# Binder substitutions against a Coa1 family protein

The target is a cytochrome c oxidase assembly factor Coa1 family protein from Empedobacter stercoris; the sequence shown may be one domain of it. The binder is a minibinder of 89 residues. Every structure and every outcome here is computed by a prediction model; nothing has been measured.

Target sequence: MNRLTSNSDVMKHAMNIINHNPEIRQKLGTDIETDGMYIGNISISNNKGEANITVPIKGTKGTGSAIIVGKKEFDKWIYEKIAVQIDETGEVIQIEKVKE

Starting binder sequence: SAFRRALRELRDFAAQNRSLFRGVSRFTIEIQSGGKKQTSEVTSKAKDEFRAALRAFRDSKDEVTITLRFAAGPDPSDIESFFRLLDEI

In silico complex, binder last:
């Protein structure tokens, strides 16, 4: 799977990874879904763009937030960071990182 | 125009990422060019004011930045109405 570039729905991609990540499942449980209250922004200027999105998520054992950071290069989006922060512990679990 | 290019890119992003725009999320649109900024909520009730505000940037010769901001709110978003409005500009 090409997790580093996206010509597909980023939220679907992120939730699929989250629901198959053993570390996250240990903390949040199963059936992890969004809470429906998205916070963030998407900015576009000329052919460049930035996305900074935080999405509340919940599972059977706990809650957290999905964090998505991306930029647009040419005609596609590169998602530099996809991570989960666990509400209970404050722990941040990286699930996709393109470049430091 | 820079305005239309930015709008097309925003539409392409939204079409590619429809799951991001689903649910009860609200969003506002902020348009900035040449030191001027206009912020509007994307609602059915404010369509005419929103349309008029967008026309102020249609012919801008300066770089145009369009920012879509997601925020919690009581009313669900209607992404299809948003794109229909953009088609009229």
């Amino acid at each position: 799977m090409n997790r580093l570039t996206s010509n597909s729905d980023v939220m679907k991609h992120a939730m699929n990874i989250i629901n198959h990540n053993p570390e996250i499942r240990q903390k949040l449980g199963t059936d992890i879904e969004t809470d429906g209250m998205y916070i963030g922004n998407i900015s576009i200027s000329n052919n460049k763009g930035e996305a900074n999105i935080t999405v509340p998520i919940k599972g059977t054992k706990g809650t957290g937030s999905a964090i998505i950071v991306g930029k647009k290069e040419f005609d596609k989006w590169i998602y530099e960071k996809i991570a989960v922060q666990i509400d209970e512990t404050g722990e941040v679990i990286q699930i996709e990182k393109v470049k430091e | 125009s820079a305005f239309r290019r930015a709008l097309r890119e925003l539409r392409d992003f939204a079409a590619q990422n429809r799951s991001l725009f689903r649910g009860v999320s609200r969003f506002t649109i902020e348009i900035q060019s040449g030191g001027k900024k206009q912020t509007s909520e994307v609602t059915s009730k404010a369509k005419d004011e929103f349309r008029a505000a967008l026309r102020a940037f249609r012919d801008s010769k300066d770089e145009v930045t369009i920012t879509l901001r997601f925020a919690a709110g009581p009313d669900p978003s209607d992404i299809e109405s948003f794109f229909r409005l953009l088609d009229e500009i």

The site is built around a target strand, I39 to S45, flanked by Y38, I53, K72, W77 and a polar stretch from S6 to K12. In the starting model, the binder's strand 3 pairs with the target strand: I66, L68 and F70 share backbone hydrogen bonds with I44, I42 and G40. Helix 1 sets L10 against I44 and F13 against I42 and W77, while E9 forms a salt bridge with K72. The loop after that helix, N17 to L20, meets D9, V10, M11 and Y38.

Each design below changes the parent sequence, meaning the best design so far.

## 1. S25K, T65N, F70Q

What happens when loop residue S25 becomes lysine and strand 3 takes the substitutions T65N and F70Q?

Result: Computed binding goes down sharply, and the parent sequence stays. F70 lies against Y38, I39, I42 and I53 and shares backbone hydrogen bonds with G40. Q70 reaches only M37 and Y38, and the G40 pairing is gone. N65 still touches S45 but loses T65's hydrogen bond to it. K25, like S25, makes only slight contact. A polar amide is probably a poor replacement for an aromatic ring on this greasy patch, though the three changes are not separated.

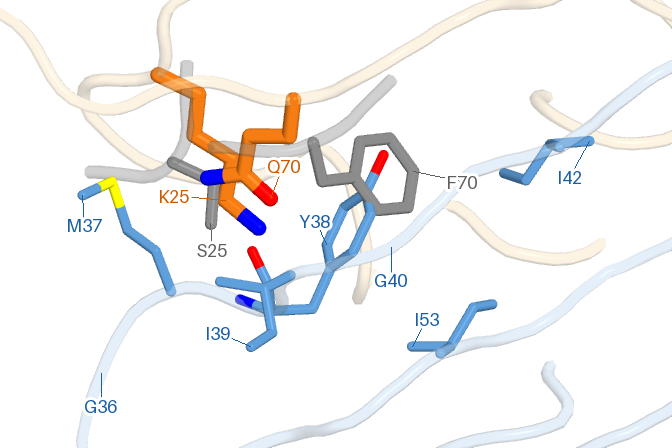
Close-up of F70Q and S25K with target residues including Y38, I39, G40, I42 and I53; the old side chains are gray, the new ones orange and the target's residues blue. Here and below, any dashes link polar atoms that lie close in one sampled model; the description keeps to bonds found in a majority of the models.

## 2. F13I, N17V, A71V

How does the parent sequence respond to F13I in helix 1, N17V in the loop after it and A71V at the end of strand 3?

Result: Predicted affinity falls a long way, so the parent sequence is unchanged. The model no longer places the binder with confidence, and the new contacts cannot be read. What is at stake is clearer: F13 rests on I42 and W77, N17 hydrogen-bonds to the backbone of V10, and A71 only grazes Y38. Isoleucine has no aromatic ring and valine cannot make N17's side-chain hydrogen bond, so either loss may matter.

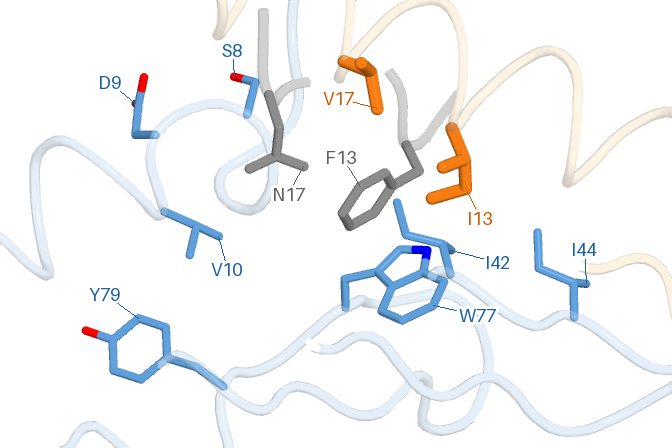
Close-up of F13I and N17V with target residues including V10, I42, I44 and W77.

## 3. L10P, E63A, L68F

What is the effect of L10P in helix 1, E63A in the loop before strand 3 and L68F within that strand?

Result: This design also fares far worse in the computation, and it is not carried forward. Again no trustworthy placement emerges. In the parent sequence L10 covers I44, E63 hydrogen-bonds to S45 and N46, and L68 pairs with I42 through its backbone. Proline is generally a poor fit inside a helix, which may be part of the trouble, but the design cannot say which substitution does the harm.

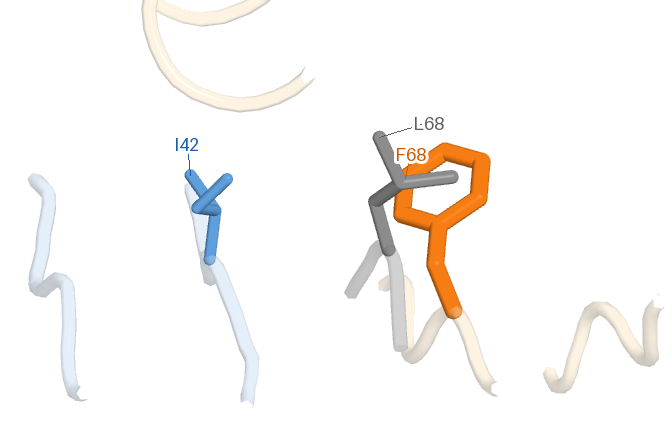
Close-up of L68F, the variant laid onto the earlier design's pose, with target residue I42.

## 4. N17E, F70L, A71I

Can the parent sequence accept N17E in the loop together with F70L and A71I in strand 3?

Result: Computed binding goes down, and the parent sequence stands. L70 keeps the backbone pairing with G40 but, of F70's four side-chain neighbors, holds only I42. E17 keeps N17's contacts with V10 and adds a hydrogen bond to Y79, yet it brings a negative charge close to D9. I71 touches Y38 as lightly as A71 did. Leucine's smaller, non-aromatic side chain likely covers less of the patch, though E17's charge could also contribute.

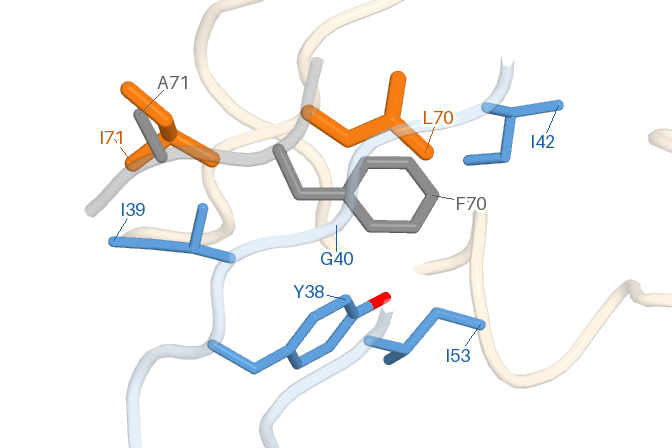
Close-up of F70L and A71I with target residues Y38, I39, G40, I42 and I53.

## 5. A6V, S19E

What follows from enlarging A6 in helix 1 to valine while S19 in the loop becomes glutamate?

Result: Predicted affinity stays about level, and the parent sequence is kept. V6 settles against I44 and S45, where A6 had only a slight touch on I44. E19 keeps the backbone hydrogen bond to D9 but loses the side-chain one, lying instead against D9, M11 and K12. Elsewhere, T65 gives up its hydrogen bond to S45. A gain at one position may be offsetting a cost at the other, but the pair cannot show that.

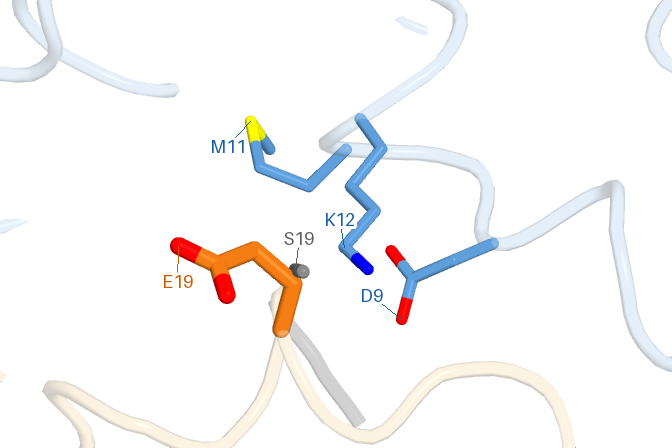
Close-up of S19E with target residues D9, M11 and K12.

## 6. L10Y

What does a single substitution, L10Y in the middle of helix 1, do?

Result: Computed binding goes down, and L10 remains in the parent sequence. The contacts alone would suggest otherwise: Y10 still meets I44, reaches I42 as well and hydrogen-bonds to the backbone of I42. One possible reading is that tyrosine is too bulky here, so that extra contacts come at a price the contact list does not show.

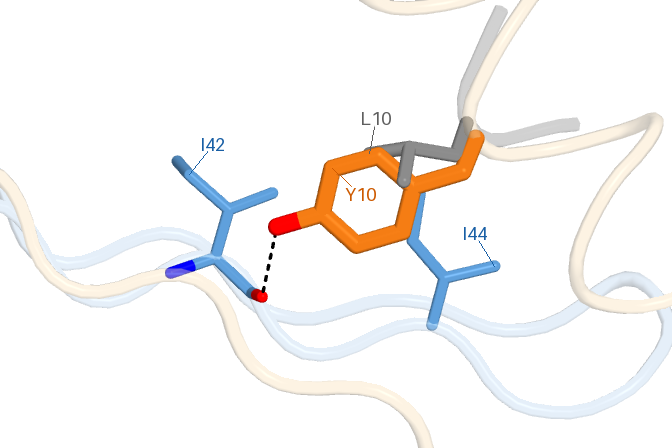
Close-up of L10Y with target residues I42 and I44.

## 7. L10V, F13L

Can helix 1 use smaller greasy side chains, with L10V and F13L made together?

Result: Predicted affinity drops severely, and the parent sequence does not change. V10 still touches I44, and L13 still touches I42 and W77. The one listed loss is the backbone hydrogen bond from R18 to D9. Both new side chains are smaller, and L13 lacks the ring that F13 sets against W77, so poorer filling of this greasy surface is a plausible cause. The two effects remain tangled.

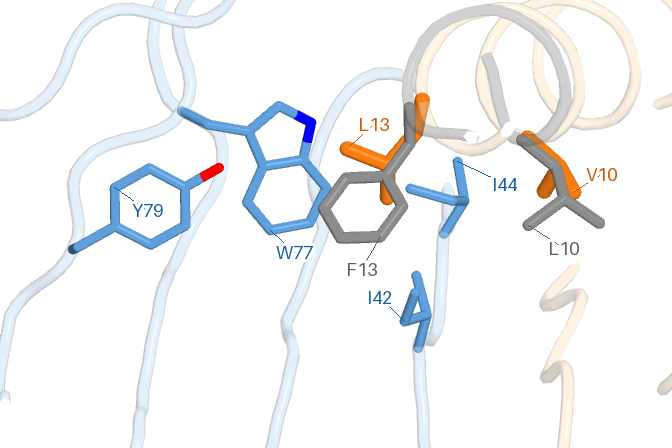
Close-up of F13L and L10V with target residues I42, I44, W77 and Y79.

## 8. R5Q, A6V, L20I

What comes of changing two neighbors in helix 1, R5Q and A6V, along with L20I in the loop?

Result: Computed binding goes up, and this design becomes the parent sequence. R5 had no steady target contact, whereas Q5 hydrogen-bonds to N47. V6 now lies against I44, S45 and N46. I20 keeps L20's contacts with M11, Y38 and I53 and adds V10. There are losses too, including E63's hydrogen bond to S45. Valine's extra greasy surface over I44 is a likely contributor, but no single substitution can claim the gain.

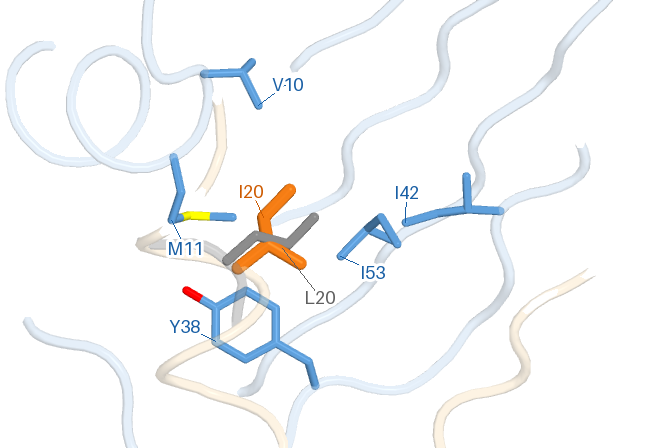
Close-up of L20I with target residues V10, M11, Y38, I42 and I53.

## 9. S19E

What does S19E do alone, now that V6 is already in the parent sequence?

Result: Predicted affinity falls, so S19 is retained. The small serine hydrogen-bonds to D9 through both its backbone and its side chain. E19 loses both bonds and turns to Y38, gaining a hydrogen bond and side-chain contact there. R18's backbone hydrogen bond to D9 disappears as well. Placing a negative side chain near the negative D9 probably costs more than the Y38 contacts return.

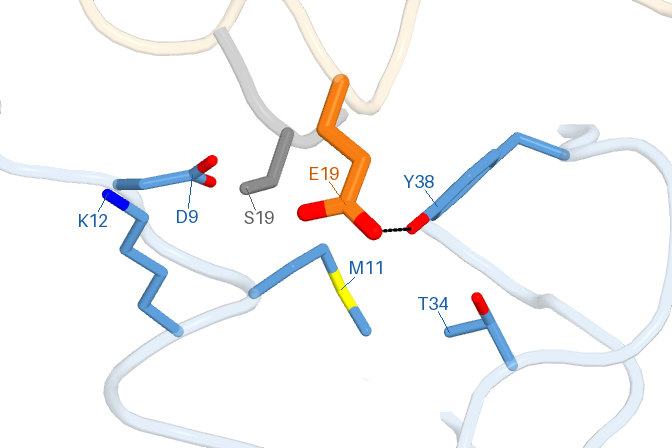
Close-up of S19E with target residues D9, M11, K12, T34 and Y38.

## 10. A2P, V24A

How does the parent sequence take A2P at the start of helix 1 and V24A in the loop before the next strand?

Result: Computed binding goes up, and both substitutions enter the parent sequence. P2 keeps the backbone hydrogen bond to N46 that A2 made. V24 only grazed Y38, and A24 only grazes M37. The larger shifts lie elsewhere: Q5 now rests on N46 and hydrogen-bonds to its backbone, and E63 regains its hydrogen bond to S45, while E9 loses contact with I44. Those shifts fit the gain, but the contacts do not show which substitution brings them about.

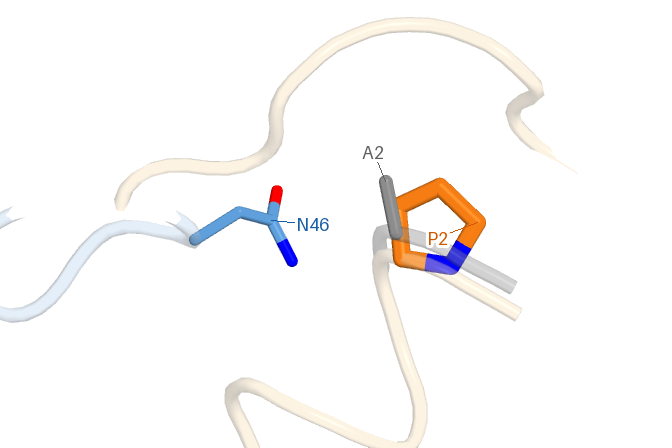
Close-up of A2P with target residue N46.

## 11. F13Y, E63A

Does helix 1 tolerate a hydroxyl on its aromatic ring, F13Y, when E63 is also cut back to alanine?

Result: The two changes leave predicted affinity nearly where it was, and the parent sequence stays. Y13 keeps I42 and W77, adds I44 and hydrogen-bonds to Y79. A63 loses the hydrogen bond to S45 and just brushes N46. The retained aromatic ring may explain why Y13 is tolerated, although a gain at 13 could be hiding a loss at 63.

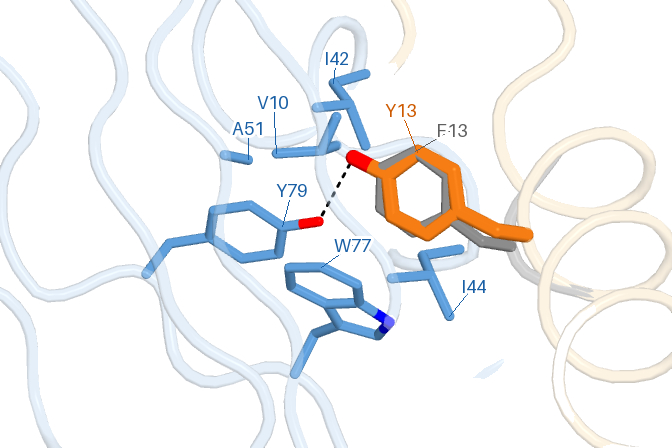
Close-up of F13Y with target residues including I42, I44, W77 and Y79.

## 12. V6N

What if V6 in helix 1 is replaced by a polar side chain of similar size, V6N?

Result: Computed binding goes down, and V6 is kept. N6 still meets I44 and S45 and gains a hydrogen bond to N46. Around it, though, P2 loses its backbone hydrogen bond to N46, and Q5 loses its hydrogen bonds to that same residue. An amide is probably a weaker partner for greasy I44 than valine, and the new hydrogen bond does not make up the difference.

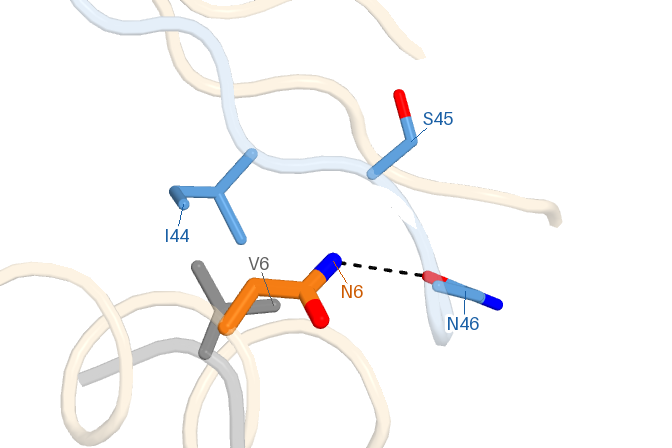
Close-up of V6N with target residues I44, S45 and N46.

## 13. N17K, E63L, V64T

What happens when N17K is combined with E63L and V64T, the two residues leading into strand 3?

Result: Predicted affinity falls steeply, and the parent sequence is unaltered. K17 has no steady target contact, so the hydrogen bond to V10's backbone is lost. L63 still rests on N46 but cannot keep E63's hydrogen bond to S45. T64 holds only part of V64's backbone bonding with N46, and Q5 also loosens from that residue. Swapping polar E63 for greasy leucine beside S45 and N46 looks unfavorable, but the blame cannot be divided.

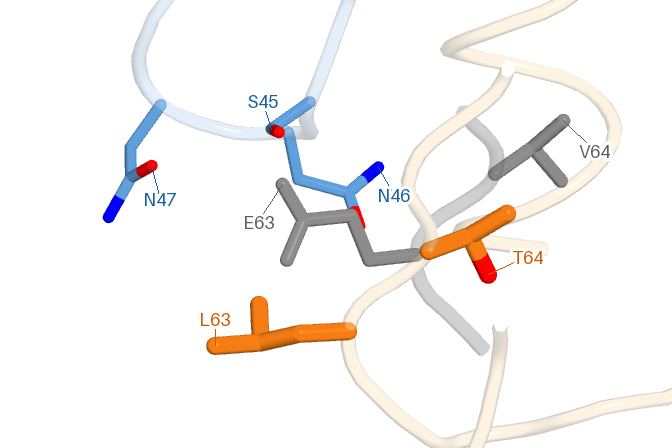
Close-up of V64T and E63L with target residues S45, N46 and N47.

## 14. Q5E, D12A, R18A

Do the charges at these positions matter? Q5E adds one in helix 1, while D12A and R18A remove one each from the helix and the loop.

Result: Computed binding is essentially unchanged, so the parent sequence carries on. E5 keeps a hydrogen bond to N46's side chain but loses the one to its backbone. D12 had no steady target contact, and neither does A12. A18 still hydrogen-bonds to D9, as expected when the bond comes from the binder's backbone and not from the arginine side chain.

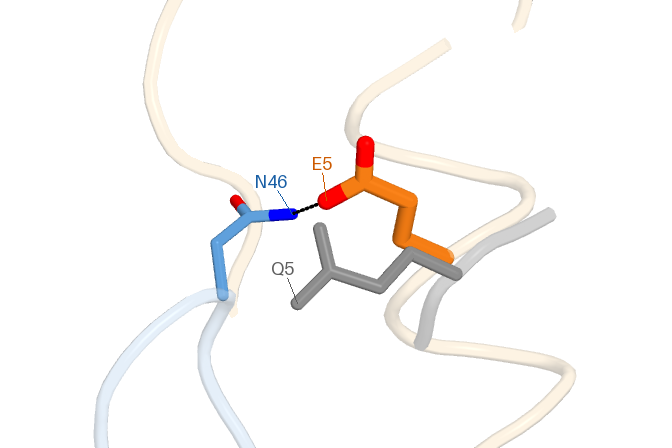
Close-up of Q5E with target residue N46.

## 15. L85V

Can a substitution in helix 3, away from the target, make a difference? Here L85V is made alone.

Result: Predicted affinity rises, and V85 joins the parent sequence. Neither L85 nor V85 has a steady contact with the target, so the interface does not explain the gain. An effect within the binder itself is possible, but nothing here demonstrates it.

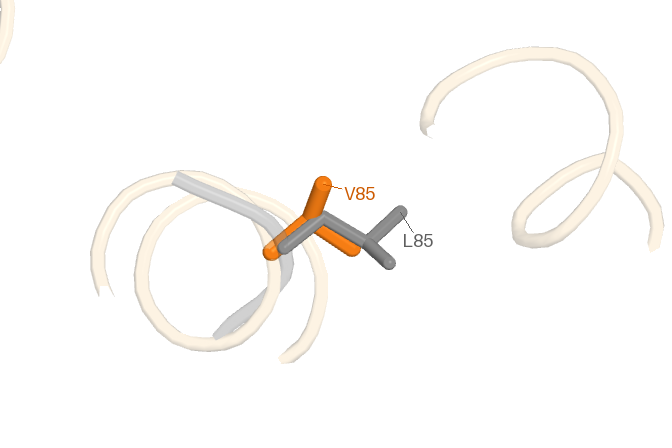
Close-up of L85V, with no target residue close enough to be drawn.

## 16. I66M

How does strand 3 respond to I66M, one greasy side chain exchanged for another?

Result: Computed binding goes down, and I66 stays in the parent sequence. The backbone pairing with I44 survives, and no other listed contact changes. The contacts therefore leave the drop unexplained; methionine's different shape may simply suit this position less well.

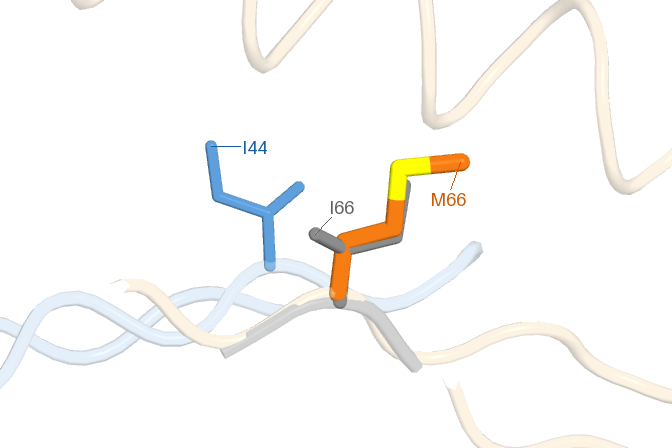
Close-up of I66M with target residue I44.

## 17. I66Q

And if the same residue becomes polar, I66Q?

Result: Predicted affinity falls far, and the parent sequence again keeps I66. Q66 also retains the backbone pairing with I44. E9 and L10 gain contacts with I44 and I42, but Q5 loses its contact with N46 and both hydrogen bonds to it. Together with M66, this suggests that position 66 favors a greasy side chain, and isoleucine in particular, for reasons beyond its direct contacts.

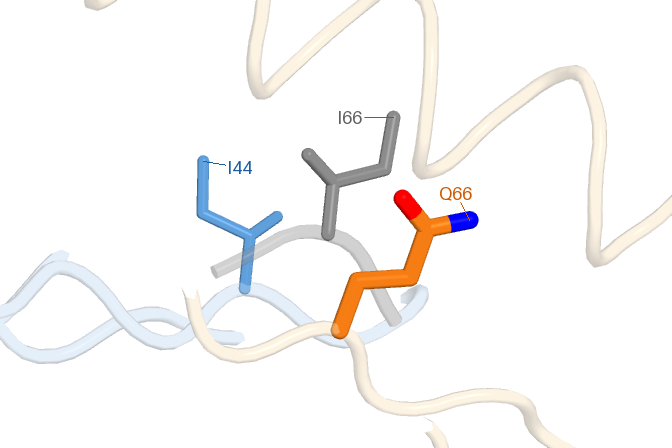
Close-up of I66Q with target residue I44.

## 18. E9D, E63Q, A71G

What is the combined effect of shortening E9 to aspartate, neutralizing E63 as glutamine and trimming A71 to glycine?

Result: Computed binding barely moves, and the parent sequence is retained. D9 of the binder stays against K72 and forms a salt bridge with it. Q63 keeps N46 but loses the hydrogen bond to S45, while T65 gains one there. G71 pairs with Y38 through its backbone. Opposite charges suit the K72 contact, yet the design as a whole gains nothing clear from it.

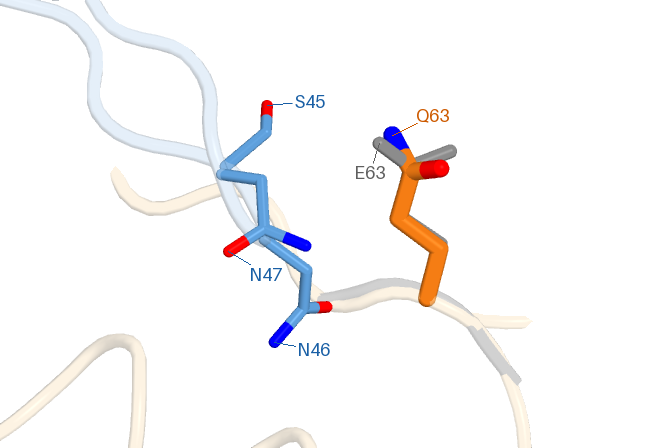
Close-up of E63Q with target residues S45, N46 and N47.

## 19. Q5Y, I20W, S25A

Do larger aromatic side chains help, with Q5Y in helix 1 and I20W in the loop, alongside S25A?

Result: Predicted affinity falls, and the parent sequence remains as it was. W20 touches V10, Y38, I42, A51 and I53, far more than I20, which meets only Y38. Y5 hydrogen-bonds to K72 and still rests on N46, but Q5's hydrogen bonds to N46 are lost. A25 gives up a slight contact. Tryptophan's bulk may be hard to accommodate, or the loss at N46 may matter more; the design does not separate them.

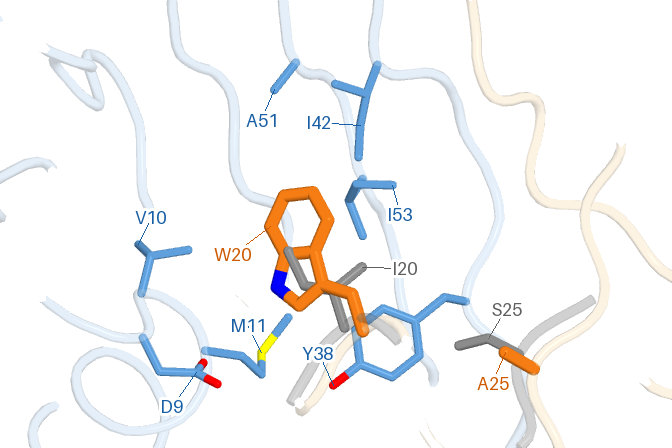
Close-up of I20W and S25A with target residues including V10, Y38, I42, A51 and I53.

## The final design

The best design overall is the parent sequence reached with L85V. It carries A2P, R5Q, A6V, L20I, V24A and L85V, and its predicted binding is far better than the starting design's.

Final binder sequence: SPFRQVLRELRDFAAQNRSIFRGASRFTIEIQSGGKKQTSEVTSKAKDEFRAALRAFRDSKDEVTITLRFAAGPDPSDIESFFRVLDEI

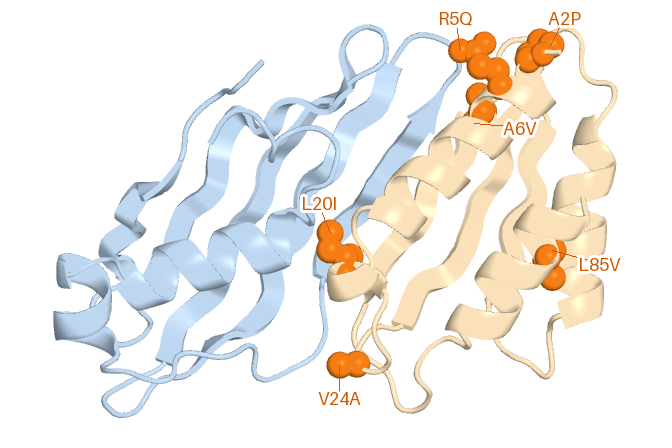
The whole final complex, with the target pale blue, the binder pale orange and the side chains that differ from the start shown as orange spheres.

## What this target wants from a binder

The predictions favor a binder strand paired with the target's I39 to S45 strand, with greasy side chains around it. Position 66 gives the cleanest lesson: isoleucine is preferred, methionine is worse and glutamine much worse, even though the backbone pairing survives. At position 70, phenylalanine is favored over Y38, I39, I42 and I53; glutamine and leucine both appear in weaker designs, but always with other changes.

On helix 1, position 10 favors leucine against I44. Tyrosine alone is worse, and valine and proline occur only in poor combinations. Position 13 appears to want an aromatic ring against I42 and W77: tyrosine is tolerated in a pair, while isoleucine and leucine appear in designs that fall sharply. Position 6 favors valine over asparagine, and valine's advantage over alanine is likely but was never isolated. Glutamine at position 5 is a reasonable polar partner for N46.

In the loop, position 19 favors a small serine beside D9, and glutamate alone is worse. Asparagine at 17 seems worth keeping for its hydrogen bond to V10, since valine, glutamate and lysine all sit in weaker combinations. Position 63 looks more forgiving: alanine and glutamine each occur in a design that holds level, although alanine and leucine also occur in much weaker ones.

What the predictions advise against is polar side chains on the greasy patch, negative charge beside D9, and bulk added only to collect contacts. The gain from L85V is a reminder that some improvements lie outside the interface, where contacts cannot explain them.